# Editing a minibinder against an AAA domain-containing protein

The target was an AAA domain-containing protein from Halobacteroidaceae.

Target sequence: MDKIGIDILIVGICASGKSSVVKRLNELGFKARACAQEHSCVKSFWAKLDPDVLVALDCSYDTIKERRNVQWGEKRIKVQKERLKDALENCDLYLKTDHLTLEETVDKIIEYLTSEGLIEGGESSIKGVG

Starting binder sequence: PLYFMNADNLTPEEFLEANREVVRIYKQTGDVELFNRMLVRLEEIAEKAPYSDEVYDKRDKILATV

Backbone model:
């Protein structure tokens, strides 16, 4: 399959970088979208969207507090993680983003797609000059 | 379309009512793609107006009816 033939679904805890990753992948020509699994009480909601590739992004509560001005406590993370449990167990790629830049996270997703033969090699978060 | 899909921000009460509407629509239609798009939009709104634990506790009760 090529970049537009692969339906990439991104799940993740809040502030894990989900929205930014989706945006960057779309800018690079990939078919990517977010899934609100962390806000859904339907255990396998992500599966109903029938993705080709499921990527799960995660980060610690400490990282969330650094990235966001949150008015809610750590119990929110526990609720989100419970809602994400099925997706985390069944994802094709899991990334903790605590110490990754957006570009590093996107590059790891592209590397995964290349290594699985889902796209041709040589793709990167920064399009080549030629 | 729904008033919150194009809103930049919502009060806590508007946010909770939007979540009730999202649940109502999903229960009526079974449209998973639409349900996901609506929830993603509400999260985008919430990123700009960080709600308290109390607001999220109420939202959880609303979403649990699905």
């Amino acid at each position: 399959m090529d970049k537009i033939g692969i339906d990439i679904l991104i799940v993740g805890i809040c502030a894990s970088g989900k929205s930014s990753v989706v945006k960057r992948l779309n800018e690079l020509g990939f078919k990517a979208r977010a899934c609100a699994q962390e806000h859904s009480c339907v255990k396998s909601f992500w599966a109903k969207l029938d993705p080709d590739v499921l990527v799960a992004l995660d980060c610690s509560y400490d990282t969330i507090k650094e990235r966001r001005n949150v008015q809610w406590g750590e119990k929110r993370i526990k609720v989100q993680k419970e809602r994400l449990k099925d997706a985390l167990e069944n994802c094709d790629l899991y990334l903790k983003t605590d110490h990754l830049t957006l570009e590093e996270t996107v590059d790891k997703i592209i590397e995964y797609l290349t290594s699985e033969g889902l796209i041709e090699g040589g793709e990167s978060s920064i399009k080549g000059v030629g | 379309p729904l008033y919150f899909m194009n809103a930049d921000n919502l009060t806590p009460e508007e946010f909770l009512e939007a979540n009730r509407e999202v649940v109502r629509i999903y229960k009526q239609t079974g449209d998973v793609e639409l349900f996901n798009r609506m929830l993603v939009r509400l999260e985008e709104i919430a990123e700009k107006a960080p709600y308290s634990d109390e607001v999220y506790d109420k939202r959880d009760k609303i979403l649990a009816t699905v």

All structures and effects on binding were computed from a prediction model's view of the interface, not measured.

## Round 1: F35→S

When F35→S was introduced into the starting design, predicted binding improved. In binder helix 2, both phenylalanine and serine rested against target F45, so the contacts leave the gain unexplained, though a small side chain may fit more easily there. This variant became the incumbent, the design on which further edits were made.

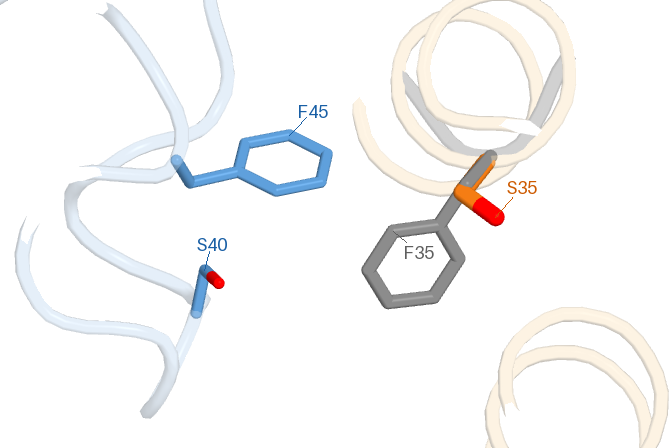
F35→S beside target S40 and F45, with the old side chain gray, the new one orange and target residues blue. Only one of the repeated predictions is pictured each time, with dashes for its possible hydrogen bonds; the text follows the consensus of the predictions, so the two can differ.

## Round 2: P50→G

With P50→G, the binder was expected to bind less tightly than the incumbent. The loop proline had grazed target Q71, whereas glycine made no lasting contact, and binder D53 lost its hydrogen bond to the backbone of target G73. A more flexible loop may position helix 3 less well, and proline stayed.

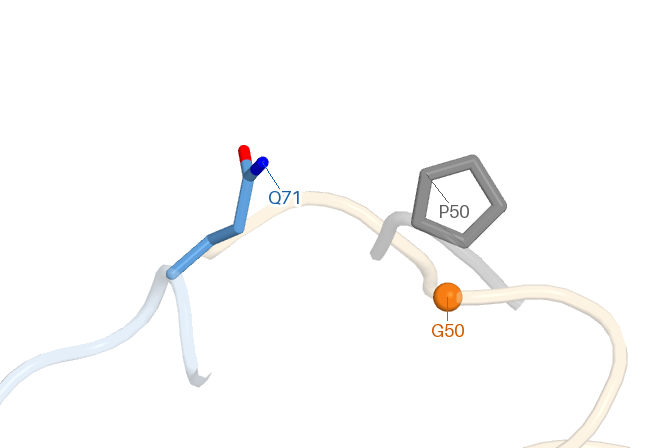
P50→G near target Q71.

## Round 3: Y56→F

The Y56→F variant was predicted to bind more weakly than the incumbent. Either ring, projecting from helix 3, lay against target W72 and R76, but binder R59 lost its hydrogen bond to target H39. The contacts did not show why removing the hydroxyl mattered. Tyrosine was retained.

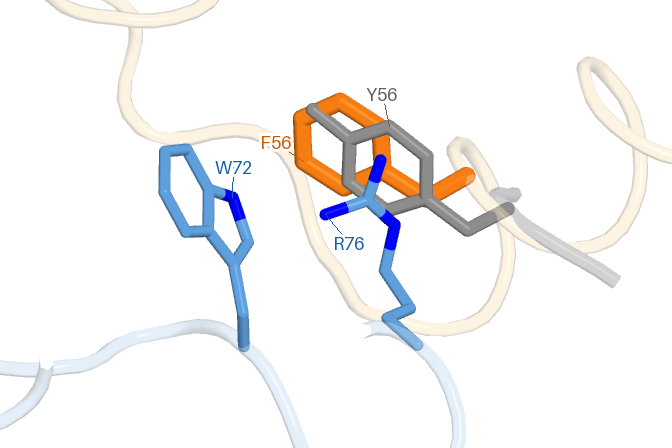
Y56→F with target W72 and R76.

## Round 4: E43→I/P50→M/Y56→Q/L63→K

Once E43→I/P50→M/Y56→Q/L63→K was made, the modelled interaction was severely undermined. In the incumbent, binder E43 and L63 had touched target H39, Y56 had leaned on target W72 and R76, and P50 had brushed target Q71. The variant could not be placed reliably, so no single edit could be blamed. None was kept.

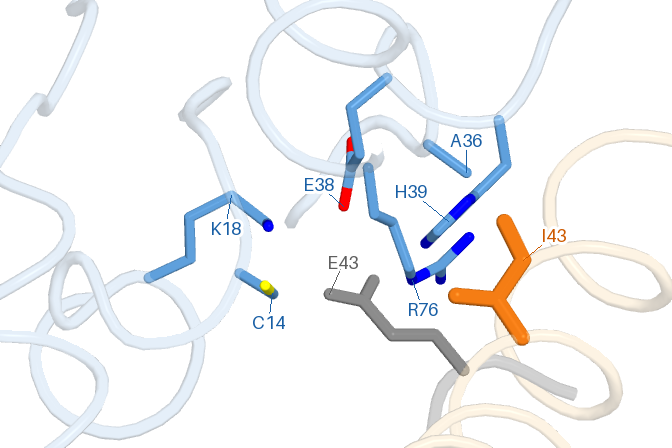
E43→I near target E38 and H39, with the variant laid onto the earlier design's pose.

## Round 5: N36→Y

When N36→Y was introduced, predicted binding declined sharply. From helix 2, binder N36 had hydrogen-bonded to the backbone of target A34 and A36 while nestling against target F45 and L49. With tyrosine, no dependable binding arrangement emerged. A large ring probably cannot replace a compact amide so close to the target backbone, and asparagine stayed.

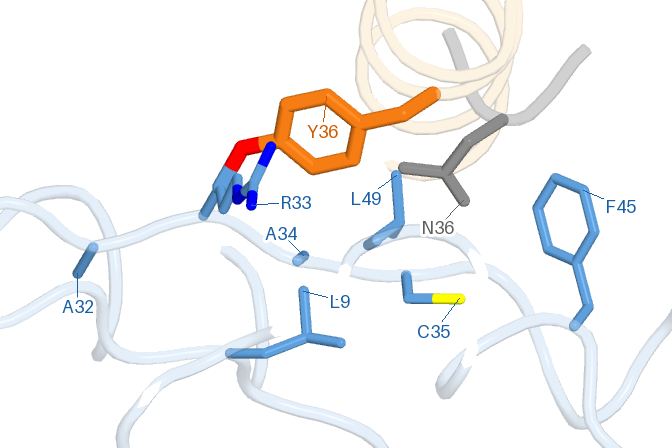
N36→Y among target A34, C35, F45 and L49.

## Round 6: L63→F

With L63→F, the binder was expected to bind less tightly. Both side chains reached target H39 from late in helix 3, but binder S35 lost its contact with target F45. The rigid ring may have seated the binder differently. The edit was dropped.

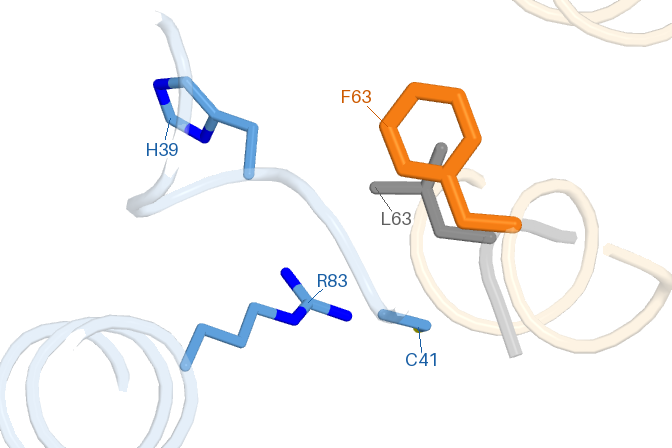
L63→F with target H39, C41 and R83.

## Round 7: Y26→L

Compared with the incumbent, the Y26→L variant was predicted to bind more weakly. Tyrosine had reached from helix 1 to target V42, while leucine, probably too short, found no steady partner. Binder S35 and D53 also drew away from target F45 and W72, respectively. Tyrosine remained.

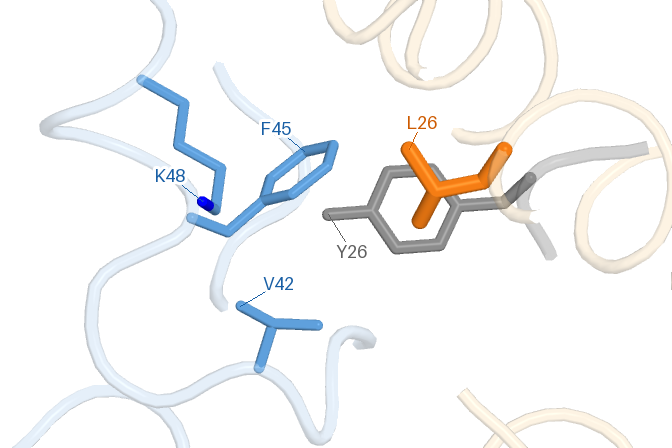
Y26→L near target V42, F45 and K48.

## Round 8: N36→D/V40→I/E47→G/Y51→F

Making N36→D/V40→I/E47→G/Y51→F greatly weakened the computed interaction. Binder D36 kept the hydrogen bond to the backbone of target A36 but lost the one to target A34. Asparagine's side chain both donates and accepts hydrogen bonds, whereas charged aspartate only accepts, which may explain that loss.

Binder I40 still met target A34 and G47 still skimmed target R68, but F51 gave up faint loop contacts with target Q71 and W72. Binder D53 also left target W72 and G73, while V66 gained contact with target V42. The edits' effects could not be separated, and all were discarded.

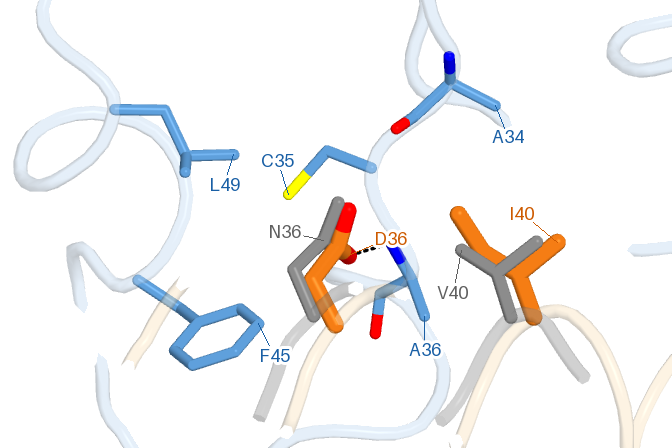
N36→D/V40→I with target A34, C35, A36, F45 and L49.

## Round 9: V32→L/E43→K/S52→A/A64→E

When V32→L/E43→K/S52→A/A64→E was introduced, predicted binding fell steeply. Binder E43 had sat near the like-charged target E38. Lysine formed a salt bridge there but approached target K18, trading one possible repulsion for another. Binder L32 and E64 kept their predecessors' contacts, and A52 lost a light touch on target Q71.

The binder also shifted, with D53 leaving target W72 and G73 for target R76, and E33 leaving target L49. New salt bridges did not guarantee a better interface, and the incumbent stood.

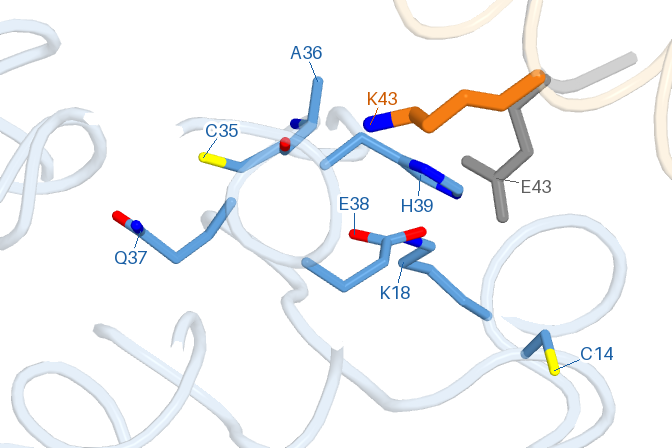
E43→K near target K18, E38 and H39.

## Round 10: Y26→W/E47→K/Y51→Q/A64→L

With Y26→W/E47→K/Y51→Q/A64→L, weaker binding was expected. Binder W26 lay against target F45 and K48 instead of V42, and binder K47 exchanged a faint contact with target R68 for a hydrogen bond to target S19. Binder Q51 and L64 stayed peripheral.

Elsewhere, binder D53 gained a salt bridge to target R76 and V66 gained hydrogen bonds to target S40 and C41, while L63 parted from target H39. These mixed changes did not explain the decline. The edits were set aside.

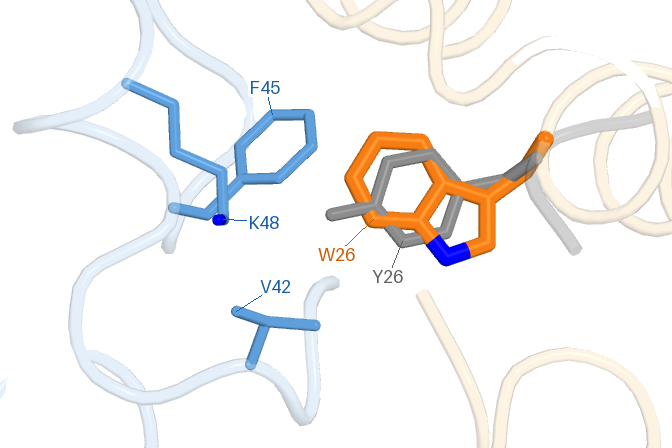
Y26→W beside target V42, F45 and K48.

## Round 11: N36→V/Y56→D/L63→S/V66→I

The N36→V/Y56→D/L63→S/V66→I variant was predicted to bind far more weakly. It lacked the amide that had bonded to the target backbone, the ring against target W72 and R76, and the leucine beside target H39. The binder's terminal V66 had only grazed target V42. No trustworthy placement was found, plausibly because several supports went together, and nothing was carried forward.

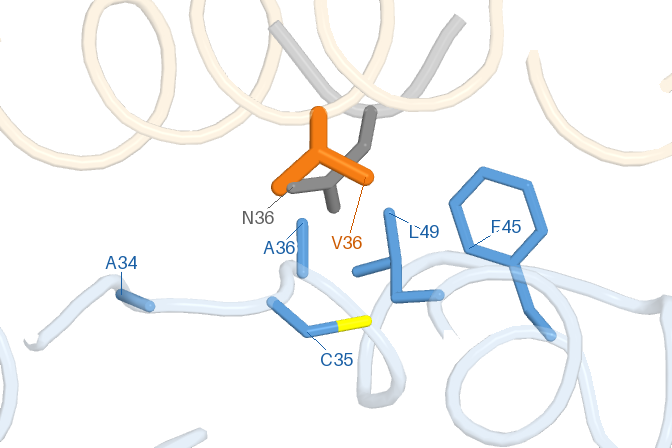
N36→V among target A34, C35, A36, F45 and L49.

## Round 12: V32→S/S35→I/P50→V/R59→N

Once V32→S/S35→I/P50→V/R59→N was made, the modelled interaction was undermined. In helix 2, binder V32 had covered target F45, K48 and L49, but serine reached only K48. Binder I35 merely brushed target F45, and N59 lacked arginine's hydrogen bond to target H39. Binder V50 met target W72 as D53 left it. Reduced hydrophobic cover may have contributed, despite new contacts from binder V40 and V66. The set was rejected.

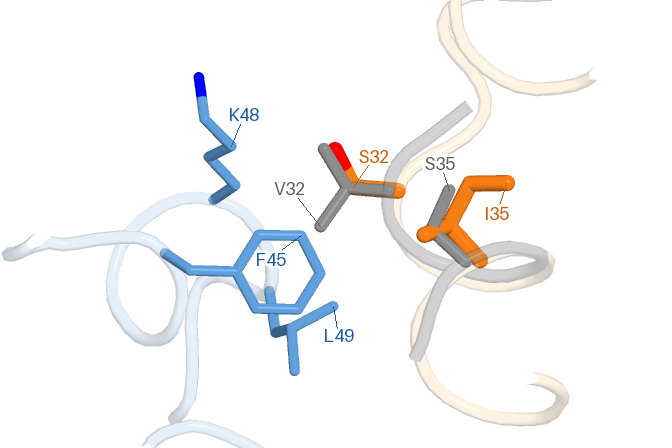
V32→S/S35→I with target F45, K48 and L49.

## Round 13: D53→Y

When D53→Y was introduced, predicted binding declined. At the start of helix 3, aspartate had touched target W72 and bonded to the backbone of target G73; tyrosine instead contacted target Q71 and bonded to its backbone. Aspartate often stabilizes a helix's first turn and may also better suit this basic stretch of the target. It was retained.

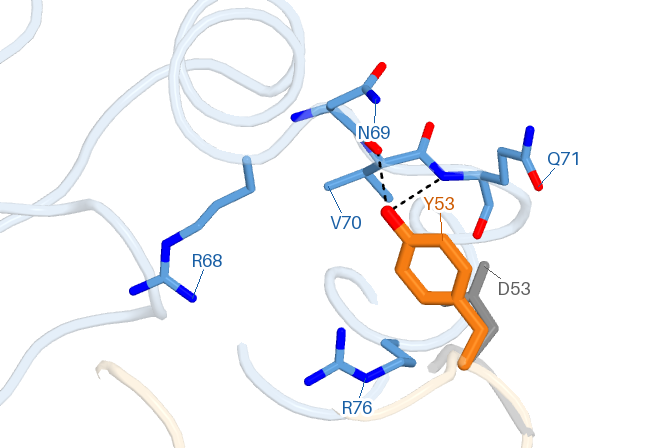
D53→Y near target Q71 and R76, with the old binder laid onto the new pose.

## Round 14: Y56→H

With Y56→H, the binder was expected to hold the target less tightly. Histidine kept contact with target R76 but not W72, and the binder's contacts from S35 to target F45 and from D53 to target G73 disappeared. Together with round 3, this suggested that both tyrosine's size and its hydroxyl were useful. The incumbent stayed.

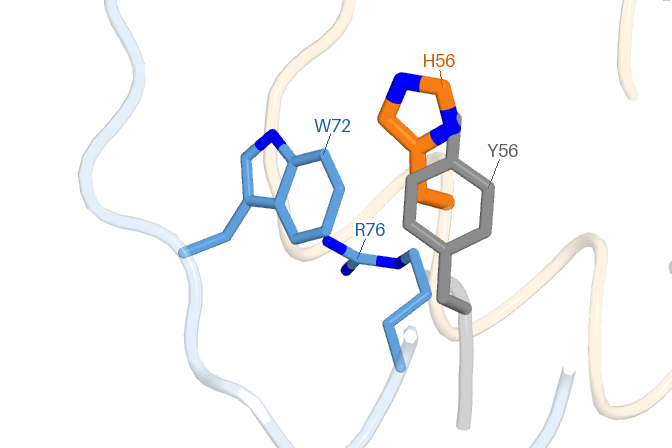
Y56→H with target W72 and R76.

## Round 15: E33→T

The E33→T variant was predicted to bind more weakly than the incumbent. From helix 2, glutamate had formed a salt bridge with target R33 and rested on target L49; short, neutral threonine scarcely reached either. Binder S35, D53 and L63 also lost contacts. Both charge and reach probably mattered, and glutamate was kept.

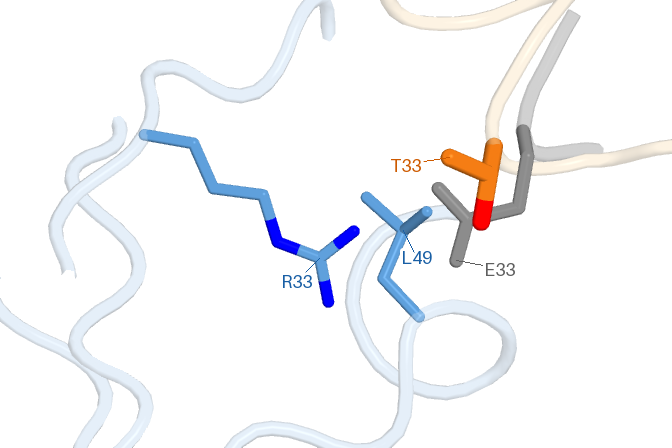
E33→T beside target R33 and L49.

## Round 16: V32→M/D53→M/Y56→D/L63→E

Making V32→M/D53→M/Y56→D/L63→E badly undermined the computed interaction. Target L49 lost contact with binder positions 32 and 33, and target W72 with binder positions 53 and 56. Binder E63 left target H39 and hydrogen-bonded to target S40 and the backbone of C41. Those polar contacts apparently could not offset the lost packing, and the edits were dropped.

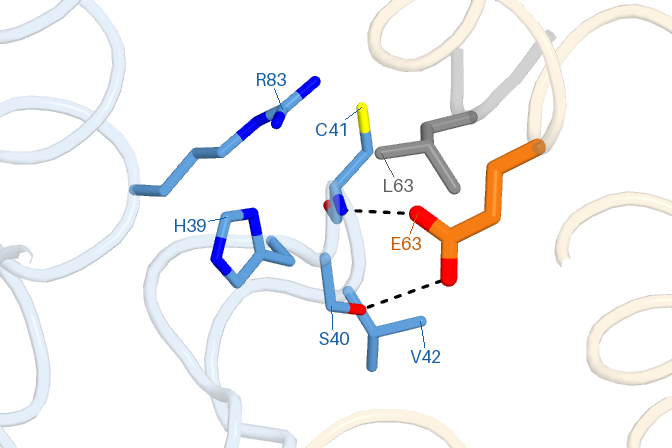
L63→E near target H39, S40 and C41.

## Round 17: N6→K/V22→A/E54→S/R59→Q

When N6→K/V22→A/E54→S/R59→Q was introduced, predicted binding improved. Binder positions 6 (loop), 22 (helix 1) and 54 (helix 3) had no lasting target contact before or after. Binder Q59 gave up arginine's hydrogen bond to target H39, so that bond appeared dispensable.

The new contacts arose elsewhere: binder Y26 reached target F45 and K48, and V40 reached target A36, although S35 loosened from target F45. The smaller A22 may have let nearby Y26 settle closer, but no edit was tested alone. All four entered the new incumbent.

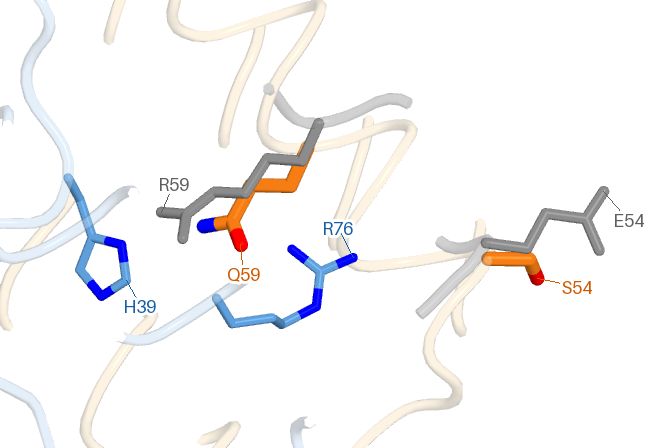
R59→Q/E54→S with target H39 and R76.

## Round 18: Y26→R/S35→F/N36→M/E43→N

With Y26→R/S35→F/N36→M/E43→N, the binder was expected to bind far less tightly than the new incumbent. The edits removed the ring against target V42, F45 and K48, restored bulk beside target F45, and replaced side chains that had hydrogen-bonded to target A34, A36 and H39. The variant's placement was too uncertain to interpret, though losing binder N36 was a likely contributor given round 5. None was adopted.

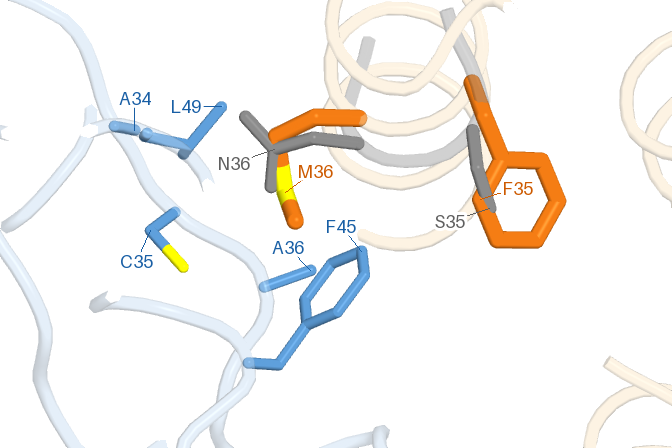
N36→M/S35→F among target A34, C35, A36, F45 and L49.

## Round 19: A22→V/V23→A/S35→F/P50→G

The A22→V/V23→A/S35→F/P50→G variant was predicted to bind more weakly. Binder positions 22, 23 and 50 made no steady target contact either way. Binder F35 pressed against target F45, while Y26 lost target V42, F45 and K48. The two binder rings may compete for that surface, although the other edits could also be responsible. The incumbent was unchanged.

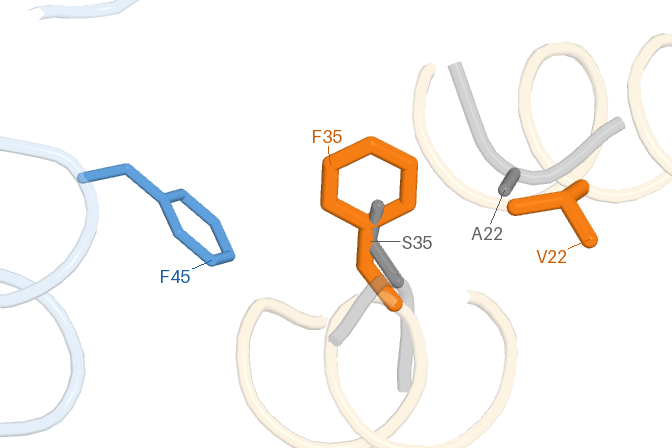
S35→F/A22→V with target F45.

## The final design

The best design came from round 17 and carried N6→K/V22→A/F35→S/E54→S/R59→Q. It was predicted to bind far better than the starting design, with a confidently modelled interface.

Final binder sequence: PLYFMKADNLTPEEFLEANREAVRIYKQTGDVELSNRMLVRLEEIAEKAPYSDSVYDKQDKILATV

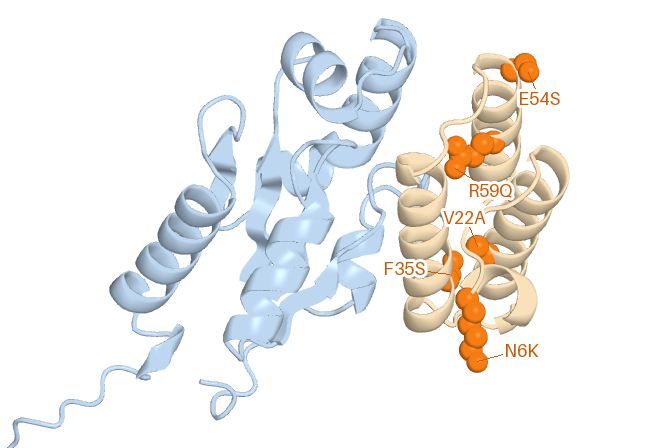
The final complex, with the target pale blue, the binder pale orange and side chains that differ from the start as orange spheres.

## What this target wants from a binder

The predictions most clearly favored asparagine at binder position 36, bonded to the backbone of target A34 and A36. Every variant replacing it fared far worse, though only tyrosine was tested alone. Nearby, they favored aromatic Y26 and compact, hydrophobic V32 on the binder over the target patch of V42, F45, K48 and L49. Serine was preferred to phenylalanine at binder position 35, and long, acidic E33 suited target R33.

In the final model, binder L39 and V40 covered the target's A34 to A36 stretch, while binder E43 and aliphatic L63 met target H39. Binder E47 paired with target R68, binder D57 and D60 with target R76, and D60 also with target R83, although these salt bridges were never tested individually. Binder D53 and Y56 also engaged target R76, and both outperformed every replacement tried.

The predictions argued against bulky rings at binder positions 35, 36, 53 and 63, against shortening positions 26, 33 and 56, and against glycine at position 50. They favored keeping the central packing and backbone bonds intact over collecting new polar contacts at the edges.